The target was an HU family DNA-binding protein from bacteria.

Target sequence: MNKLDLVSRLARESGIRREEVQTVLNGALELIMEELSTGGRVELRGFGIFTAEERKARPARNPRTGEEVWLPQRRVAAFKAAERLKSLMDNPSTQRQGG

Starting minibinder: MSDREARRQLLSIIIEAIDIFAEGIETGDYEKAFRQLEDRRRDIEEVARRASPARAKYIRTARLLLRMLDRILERRAS

Predicted structure:
Amino acid sequence: MNKLDLVSRLARESGIRREEVQTVLNGALELIMEELSTGGRVELRGFGIFTAEERKARPARNPRTGEEVWLPQRRVAAFKAAERLKSLMDNPSTQRQGG
Amino acid sequence: MSDREARRQLLSIIIEAIDIFAEGIETGDYEKAFRQLEDRRRDIEEVARRASPARAKYIRTARLLLRMLDRILERRAS
């Protein structure tokens, strides 16, 4: 399922215009991306926490060519699932709530 | 109000609106959810009055989100 599939499903199920659903989804994702780009975090209760984490620069090796390359210091996005999401994944017949 | 502060307030309002919506679905108390979402709409408008024009896109996103949640609740309540 990609973003366009999600937009189409939400529009059908809600009866809201596809363009409006897409505007909301894109805008929410942009807000999250901007917060993470500044080193912040975004917590969505019952879903999980997005964080920005630093990764050290390090040497690495291309497994296909054997060539050693340098991975620069970088910031990465990380996600930690909330307990409710973990419970849903472990036992999908319980804790199910419609949205 | 700084742009960073406005962004964080809008994110908080959006998250609260999603929580209100989810509780309304779970409990079936749609009237409470409608009332609480209206409070969040007023919060958005207060941010809109104080934020710079650079945040107009995020203000529009928040307004549309609240309308979308309200419409979904209306369909469930009927």

All structures and outcomes below were computed by modelling, and none was measured in an experiment.

The first mutant had serine in place of the binder's Arg7, in helix 1, and histidine in place of Tyr58, in helix 3. It was a better predicted binder and became the best design so far. Arg7 had formed salt bridges with the target's Glu34 and Glu35, whereas serine only grazed Leu31 and Glu34. His58 kept the tyrosine's contact with target Leu31 but lost its hydrogen bond to Glu34. Elsewhere, binder Arg4 reached target Thr38, and binder Leu11 reached target Ile32. Smaller side chains may have let helix 1 settle closer, though neither swap could be credited alone.

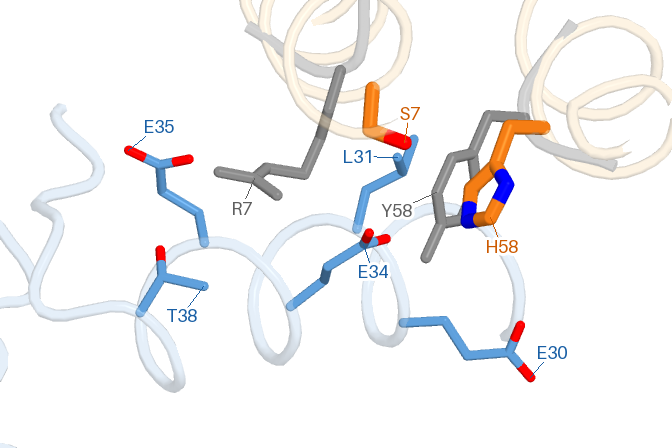
Serine for Arg7 and histidine for Tyr58, with old side chains in gray, new ones in orange, and target Glu30, Leu31, Glu34, Glu35 and Thr38 in blue. In every panel, a dashed line is a polar contact in that particular model; the discussion ignores those that don't recur across predictions.

With lysine in place of Arg55 and glutamate in place of Lys57, both in helix 3, predicted binding was weaker. Lys55 preserved the salt bridge to target Glu34, but Glu57 lost the one to Glu30. Binder Leu11 also shifted from target Leu31 and Ile32 to Val42. The charge reversal was the likelier cause, since it put an acid near an acid. Neither swap was kept.

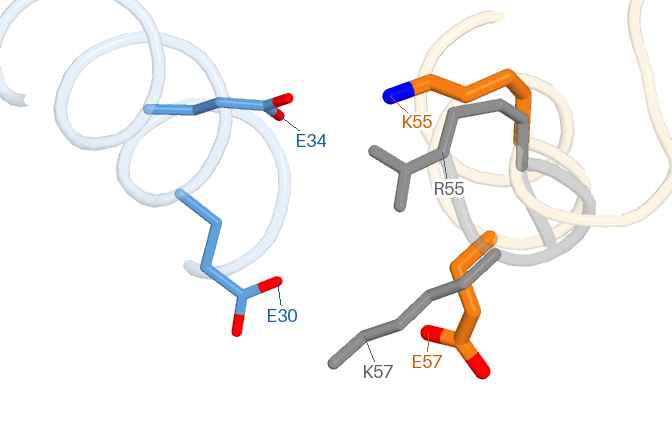
Lysine for Arg55 and glutamate for Lys57, with target Glu30 and Glu34.

Tryptophan in place of His58, together with proline in place of Leu65, was predicted to be very damaging. The old residues had rested on the target's Leu31 and Val24, respectively, and the mutant could not be placed on the target with confidence. Proline lacks the backbone hydrogen that a helix needs and may have distorted helix 3, while tryptophan may have been too large.

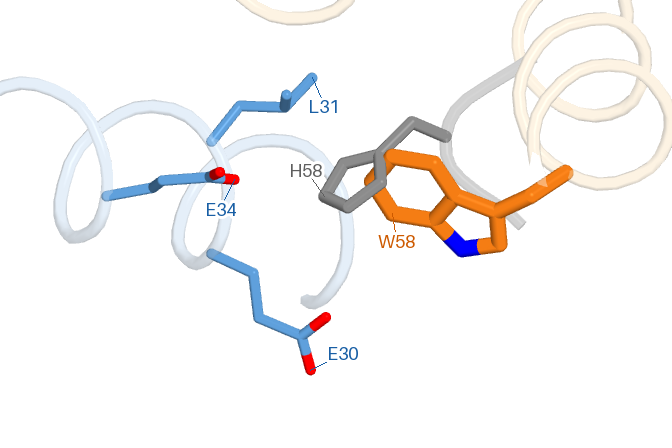
Tryptophan for His58, laid onto the earlier design's pose, with target Glu30, Leu31 and Glu34.

The next mutant, with serine in place of Arg4 and tryptophan in place of Leu64, ranked far worse. Arg4 had hydrogen-bonded to target Thr38, and Leu64 had lain against target Thr23. No reliable complex emerged to show what the new residues did. Serine was probably too short to reach Thr38, and a bulky ring at position 64 could have held helix 3 away from the target's helix.

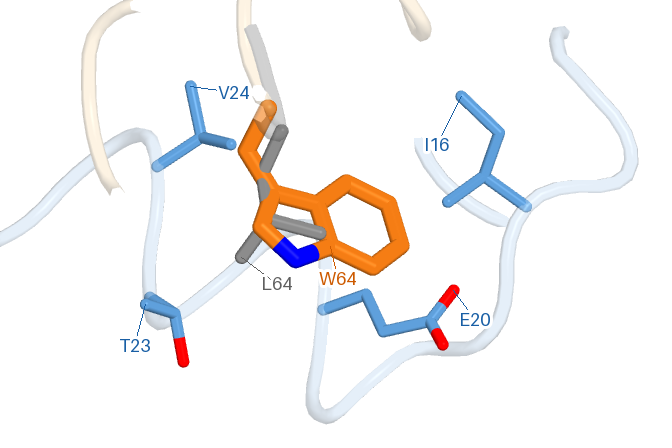
Tryptophan for Leu64, with target Ile16, Glu20, Thr23 and Val24.

Tyrosine in place of both Arg8 and Thr61 had a large negative predicted effect. Arg8 had made a salt bridge with target Glu35, and Thr61 had sat against target Gly27. The mutant's position was uncertain, but chemistry suggested a cost at each site. Tyrosine could not supply the positive charge, and because glycine lets a neighboring helix approach closely, there was probably little room for a ring opposite Gly27.

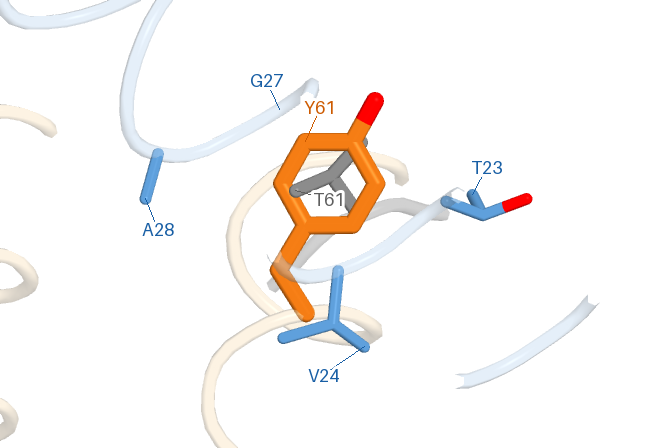
Tyrosine for Thr61, with target Thr23, Val24, Gly27 and Ala28.

Another mutant combined asparagine in place of Arg4, isoleucine in place of Arg8, histidine in place of Arg60 and alanine in place of Leu65. It was a much poorer predicted binder. On the target, Arg4 had engaged Thr38, Arg8 had paired with Glu35, Arg60 had brushed Thr23 and Leu65 had touched Val24. The model found no convincing arrangement. Removing so much positive charge opposite an acidic surface was a plausible cause, but the swaps could not be separated.

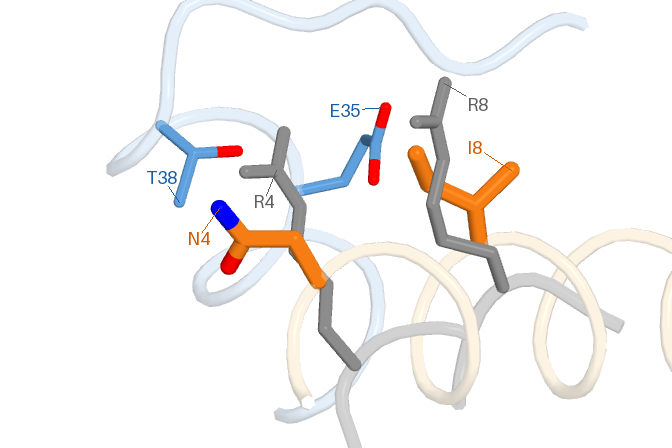
Asparagine for Arg4 and isoleucine for Arg8, with target Glu35 and Thr38.

Predicted binding was also far weaker with arginine in place of Leu11 and asparagine in place of Arg60. Leu11 had nestled against the target's Leu31, Ile32 and Glu35, whereas Arg60 had hardly met Thr23. Although no dependable structure resulted, the likelier problem was a charge forced into a largely hydrophobic patch, where it would have to shed water.

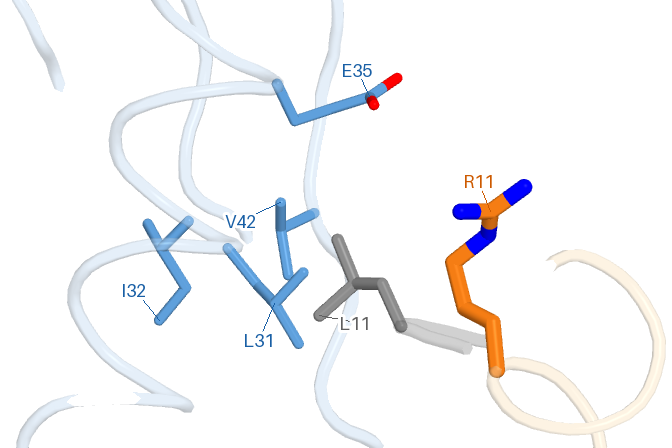
Arginine for Leu11, with target Leu31, Ile32, Glu35 and Val42.

Glutamate in place of Asp19, phenylalanine in place of Leu64, asparagine in place of Leu65 and alanine in place of Arg71 together ranked far worse. Binder Asp19 had formed a salt bridge with target Arg45, and the other three had touched target Thr23, Val24 and Ile16, in that order. The complex was too uncertain to read. A ring at position 64 and a polar amide facing Val24 were both suspects. The first mutant remained the best design so far.

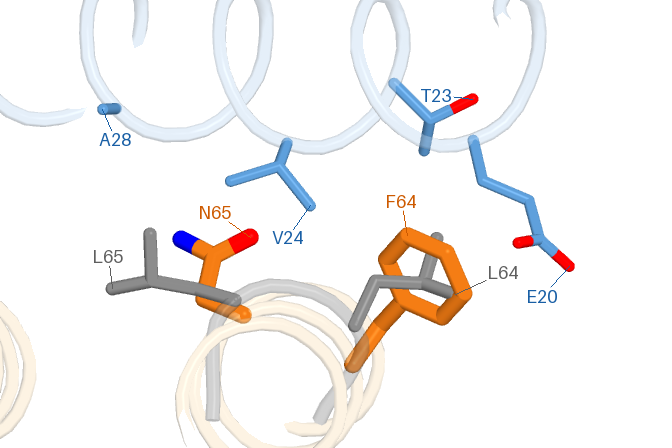
Phenylalanine for Leu64 and asparagine for Leu65, with target Glu20, Thr23, Val24 and Ala28.

Leucine in place of Ile18, in helix 1, with alanine in place of Leu65 was predicted to be advantageous, and both swaps were carried forward. Position 18 had no lasting contact with the target before or after. Ala65 still touched target Val24, so a methyl group was enough to reach it. The contacts did not explain the gain, although both new residues favor helices. The result also suggested that Ala65 alone had not caused the earlier four-swap mutant's decline.

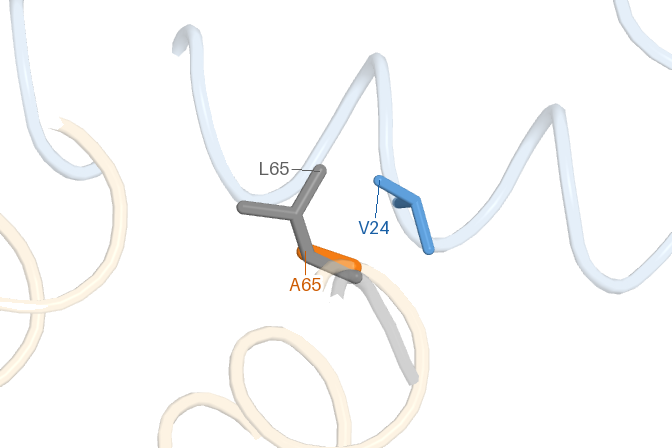
Alanine for Leu65, with target Val24.

Threonine in place of Ile15 and glycine in place of Ala65 made a poorer predicted binder, and both were dropped. Thr15 still lay against target Leu44, but offered it less hydrophobic surface than isoleucine had. Gly65 scarcely reached target Val24, and glycine also tends to loosen helices. Either swap could have thinned the nonpolar packing.

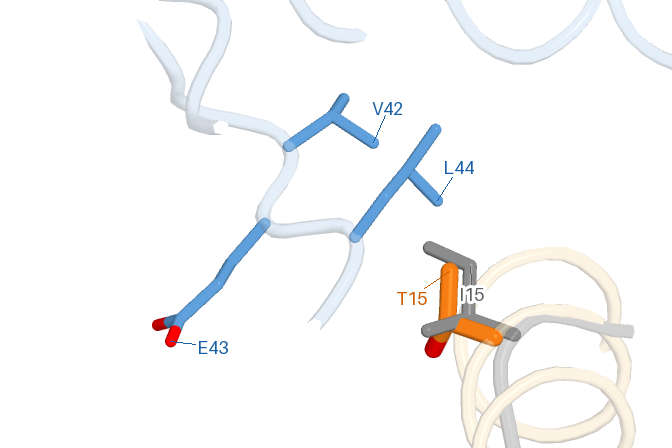
Threonine for Ile15, with target Val42, Glu43 and Leu44.

The predicted effect was strongly negative for histidine in place of Ser7, lysine in place of Arg55, tyrosine in place of Arg67 and valine in place of Ile72. Ser7 had by then been hydrogen-bonding to target Glu34. His7 instead touched Leu31, Glu34 and Glu35, with hydrogen bonds to Glu35 and the Leu31 backbone. Lys55 kept the salt bridge to target Glu34, Tyr67 traded one with Glu20 for packing against Ile16, and Val72 stayed on Ser14. Binder Leu11, however, lost target Leu31 and Ile32. The histidine may have propped helix 1 away, gaining its own contacts at the expense of hydrophobic ones.

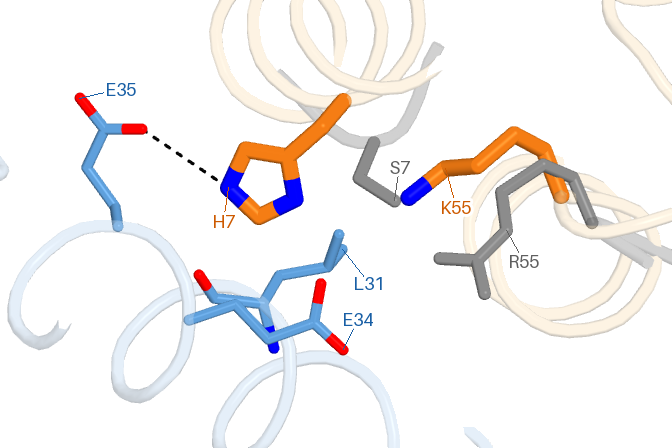
Histidine for Ser7 and lysine for Arg55, with target Leu31, Glu34 and Glu35.

A mutant carrying valine in place of Ser7 and methionine in place of Leu64 ranked much worse. Val7 touched target Glu34 but had no hydroxyl with which to hydrogen-bond to it. Leu64 had spanned the target's Glu20, Thr23 and Val24, and Met64 kept only Thr23 and Val24. These modest losses did not fully account for so large a drop.

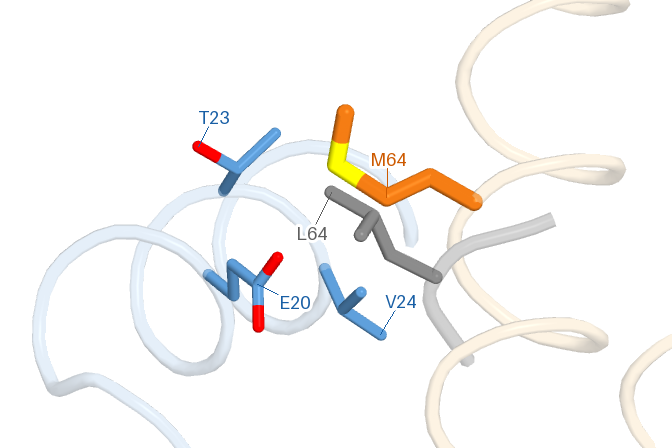
Methionine for Leu64, with target Glu20, Thr23 and Val24.

At the same positions, aspartate in place of Ser7 and isoleucine in place of Leu64 were predicted to be severely damaging. No trustworthy complex remained in which to follow the old contacts. Aspartate would have brought negative charge close to target Glu34 and Glu35, and isoleucine, which branches nearer the backbone, may have fitted Thr23 and Val24 less well than leucine.

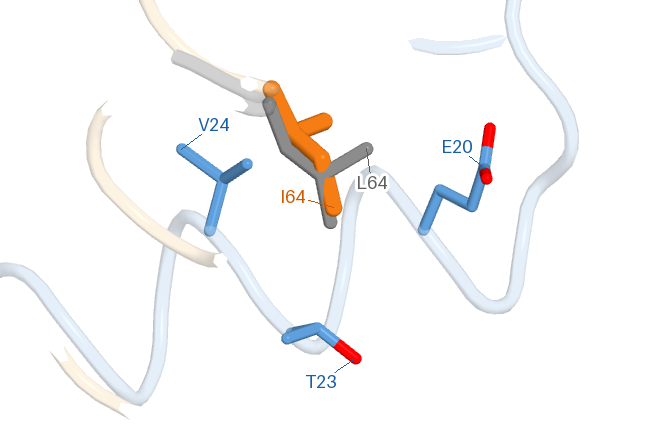
Isoleucine for Leu64, with target Glu20, Thr23 and Val24.

Predicted binding was stronger with lysine in place of Arg55 and alanine in place of Thr61, and this mutant became the best design so far. Lys55 again held the salt bridge to target Glu34. Ala61 lay against target Thr23, whereas threonine had faced Gly27, and binder His58 gained a hydrogen bond to target Glu30. Since the lysine merely preserved a contact, the smaller residue at position 61 may have helped helix 3 seat itself, though it was never tested alone.

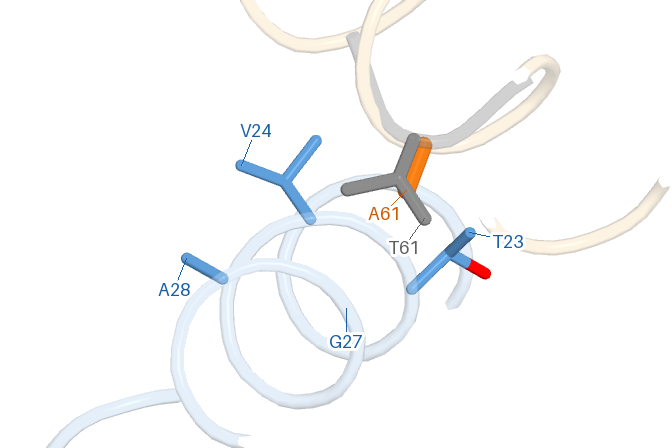
Alanine for Thr61, with target Thr23, Val24, Gly27 and Ala28.

Alanine in place of Glu46, in helix 2, and arginine in place of Lys57 were predicted to be tolerated, leaving the ranking about the same. Position 46 made no stable target contact in either form, and Arg57 retained the salt bridge to target Glu30. Binder Arg60 gained a hydrogen bond to target Thr23, while binder Arg8 lost its packing against target Glu35. Either basic residue appeared to suit position 57. The pair was not adopted.

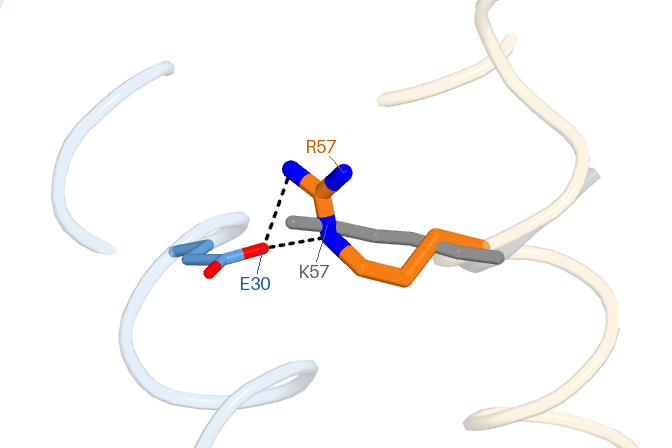
Arginine for Lys57, with target Glu30.

Histidine in place of Arg8, methionine in place of Leu10, asparagine in place of Asp19 and leucine in place of Met68 gave a far poorer predicted binder. Arg8 had engaged target Glu35 and Thr38, binder Leu10 had skimmed target Leu31, and Asp19 had leaned on target Arg45. Met68 had covered the target's Ile16, Val21 and Val24. The model could not settle on a complex. Lost charge pairing or the shorter reach of leucine at position 68 could each have contributed.

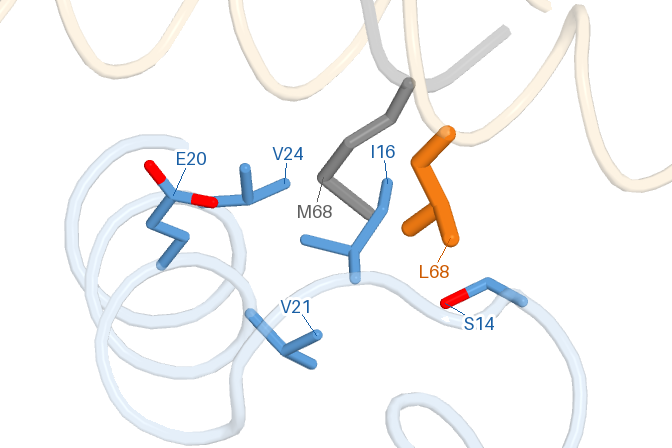
Leucine for Met68, with target Ser14, Ile16, Glu20, Val21 and Val24.

A mutant with serine in place of Ala17, arginine in place of Lys57, leucine in place of Arg67 and phenylalanine in place of Leu69 ranked better, and all four swaps were kept. Positions 17 and 69 had no persistent target contact before or after, and Arg57 maintained the salt bridge to target Glu30. Leu67 gave up the arginine's salt bridge to Glu20 and packed against Ile16. The binder's Arg60 gained a hydrogen bond to target Thr23, Met68 reached target Leu10, and Arg71 reached target Ser14, whose backbone lost its hydrogen bond from binder Arg75. Better hydrophobic cover around Ile16 was a plausible explanation, but no single swap was isolated.

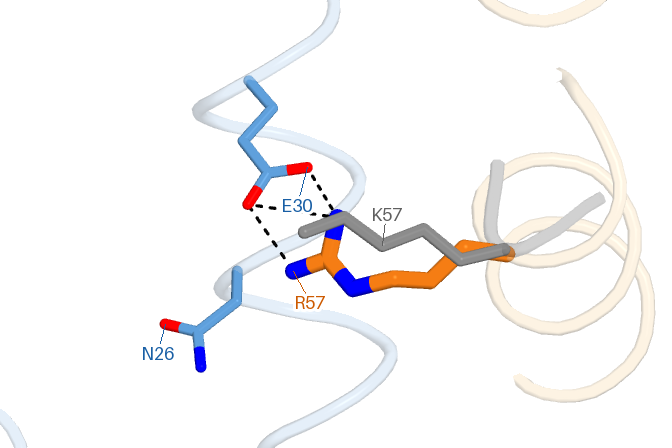
Arginine for Lys57, with target Asn26 and Glu30.

That mutant was the best design overall, ranking far better than the start, with a confidently predicted interface.

Final sequence: MSDREASRQLLSIIIESLDIFAEGIETGDYEKAFRQLEDRRRDIEEVARRASPAKARHIRAARLALLMFDRILERRAS

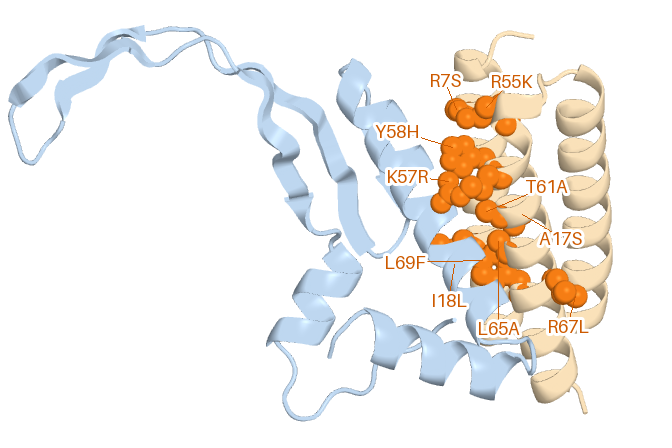
The whole final complex, with the target in pale blue, the binder in pale orange and side chains that differ from the start as orange spheres.

The predictions favored a binder that laid helices 1 and 3 against the target's hydrophobic patches and met the surrounding glutamates with positive charge. Because swaps always came in groups, each preference was an inference. The nonpolar core comprised binder Leu11 on target Leu31 and Ile32, Ile15 on Leu44, Leu64 on Glu20 and Thr23, and Leu67 and Met68 around Ile16. Every mutant that replaced Leu64 ranked far worse. Small residues suited the close approaches, with alanines at positions 61 and 65 facing target Thr23 and Val24, and Ser7 hydrogen-bonding to Glu34.

Around that core, the predictions favored binder Arg8 opposite target Glu35, and lysine or arginine at positions 55 and 57 opposite Glu34 and Glu30. The final model also paired binder His58 with target Glu30 and Leu31, Arg60 with Glu19 and Thr23, Arg4 with Thr38, and Asp19 with Arg45, while binder Arg71, Ile72 and Arg75 lay along target residues 12 to 14. The predictions argued against acids at binder positions 7 and 57, a charge at 11, large rings at 61 and 64, and proline, glycine or asparagine at 65. They also disfavored adding polar contacts when these came with a loss of Leu11's hydrophobic packing.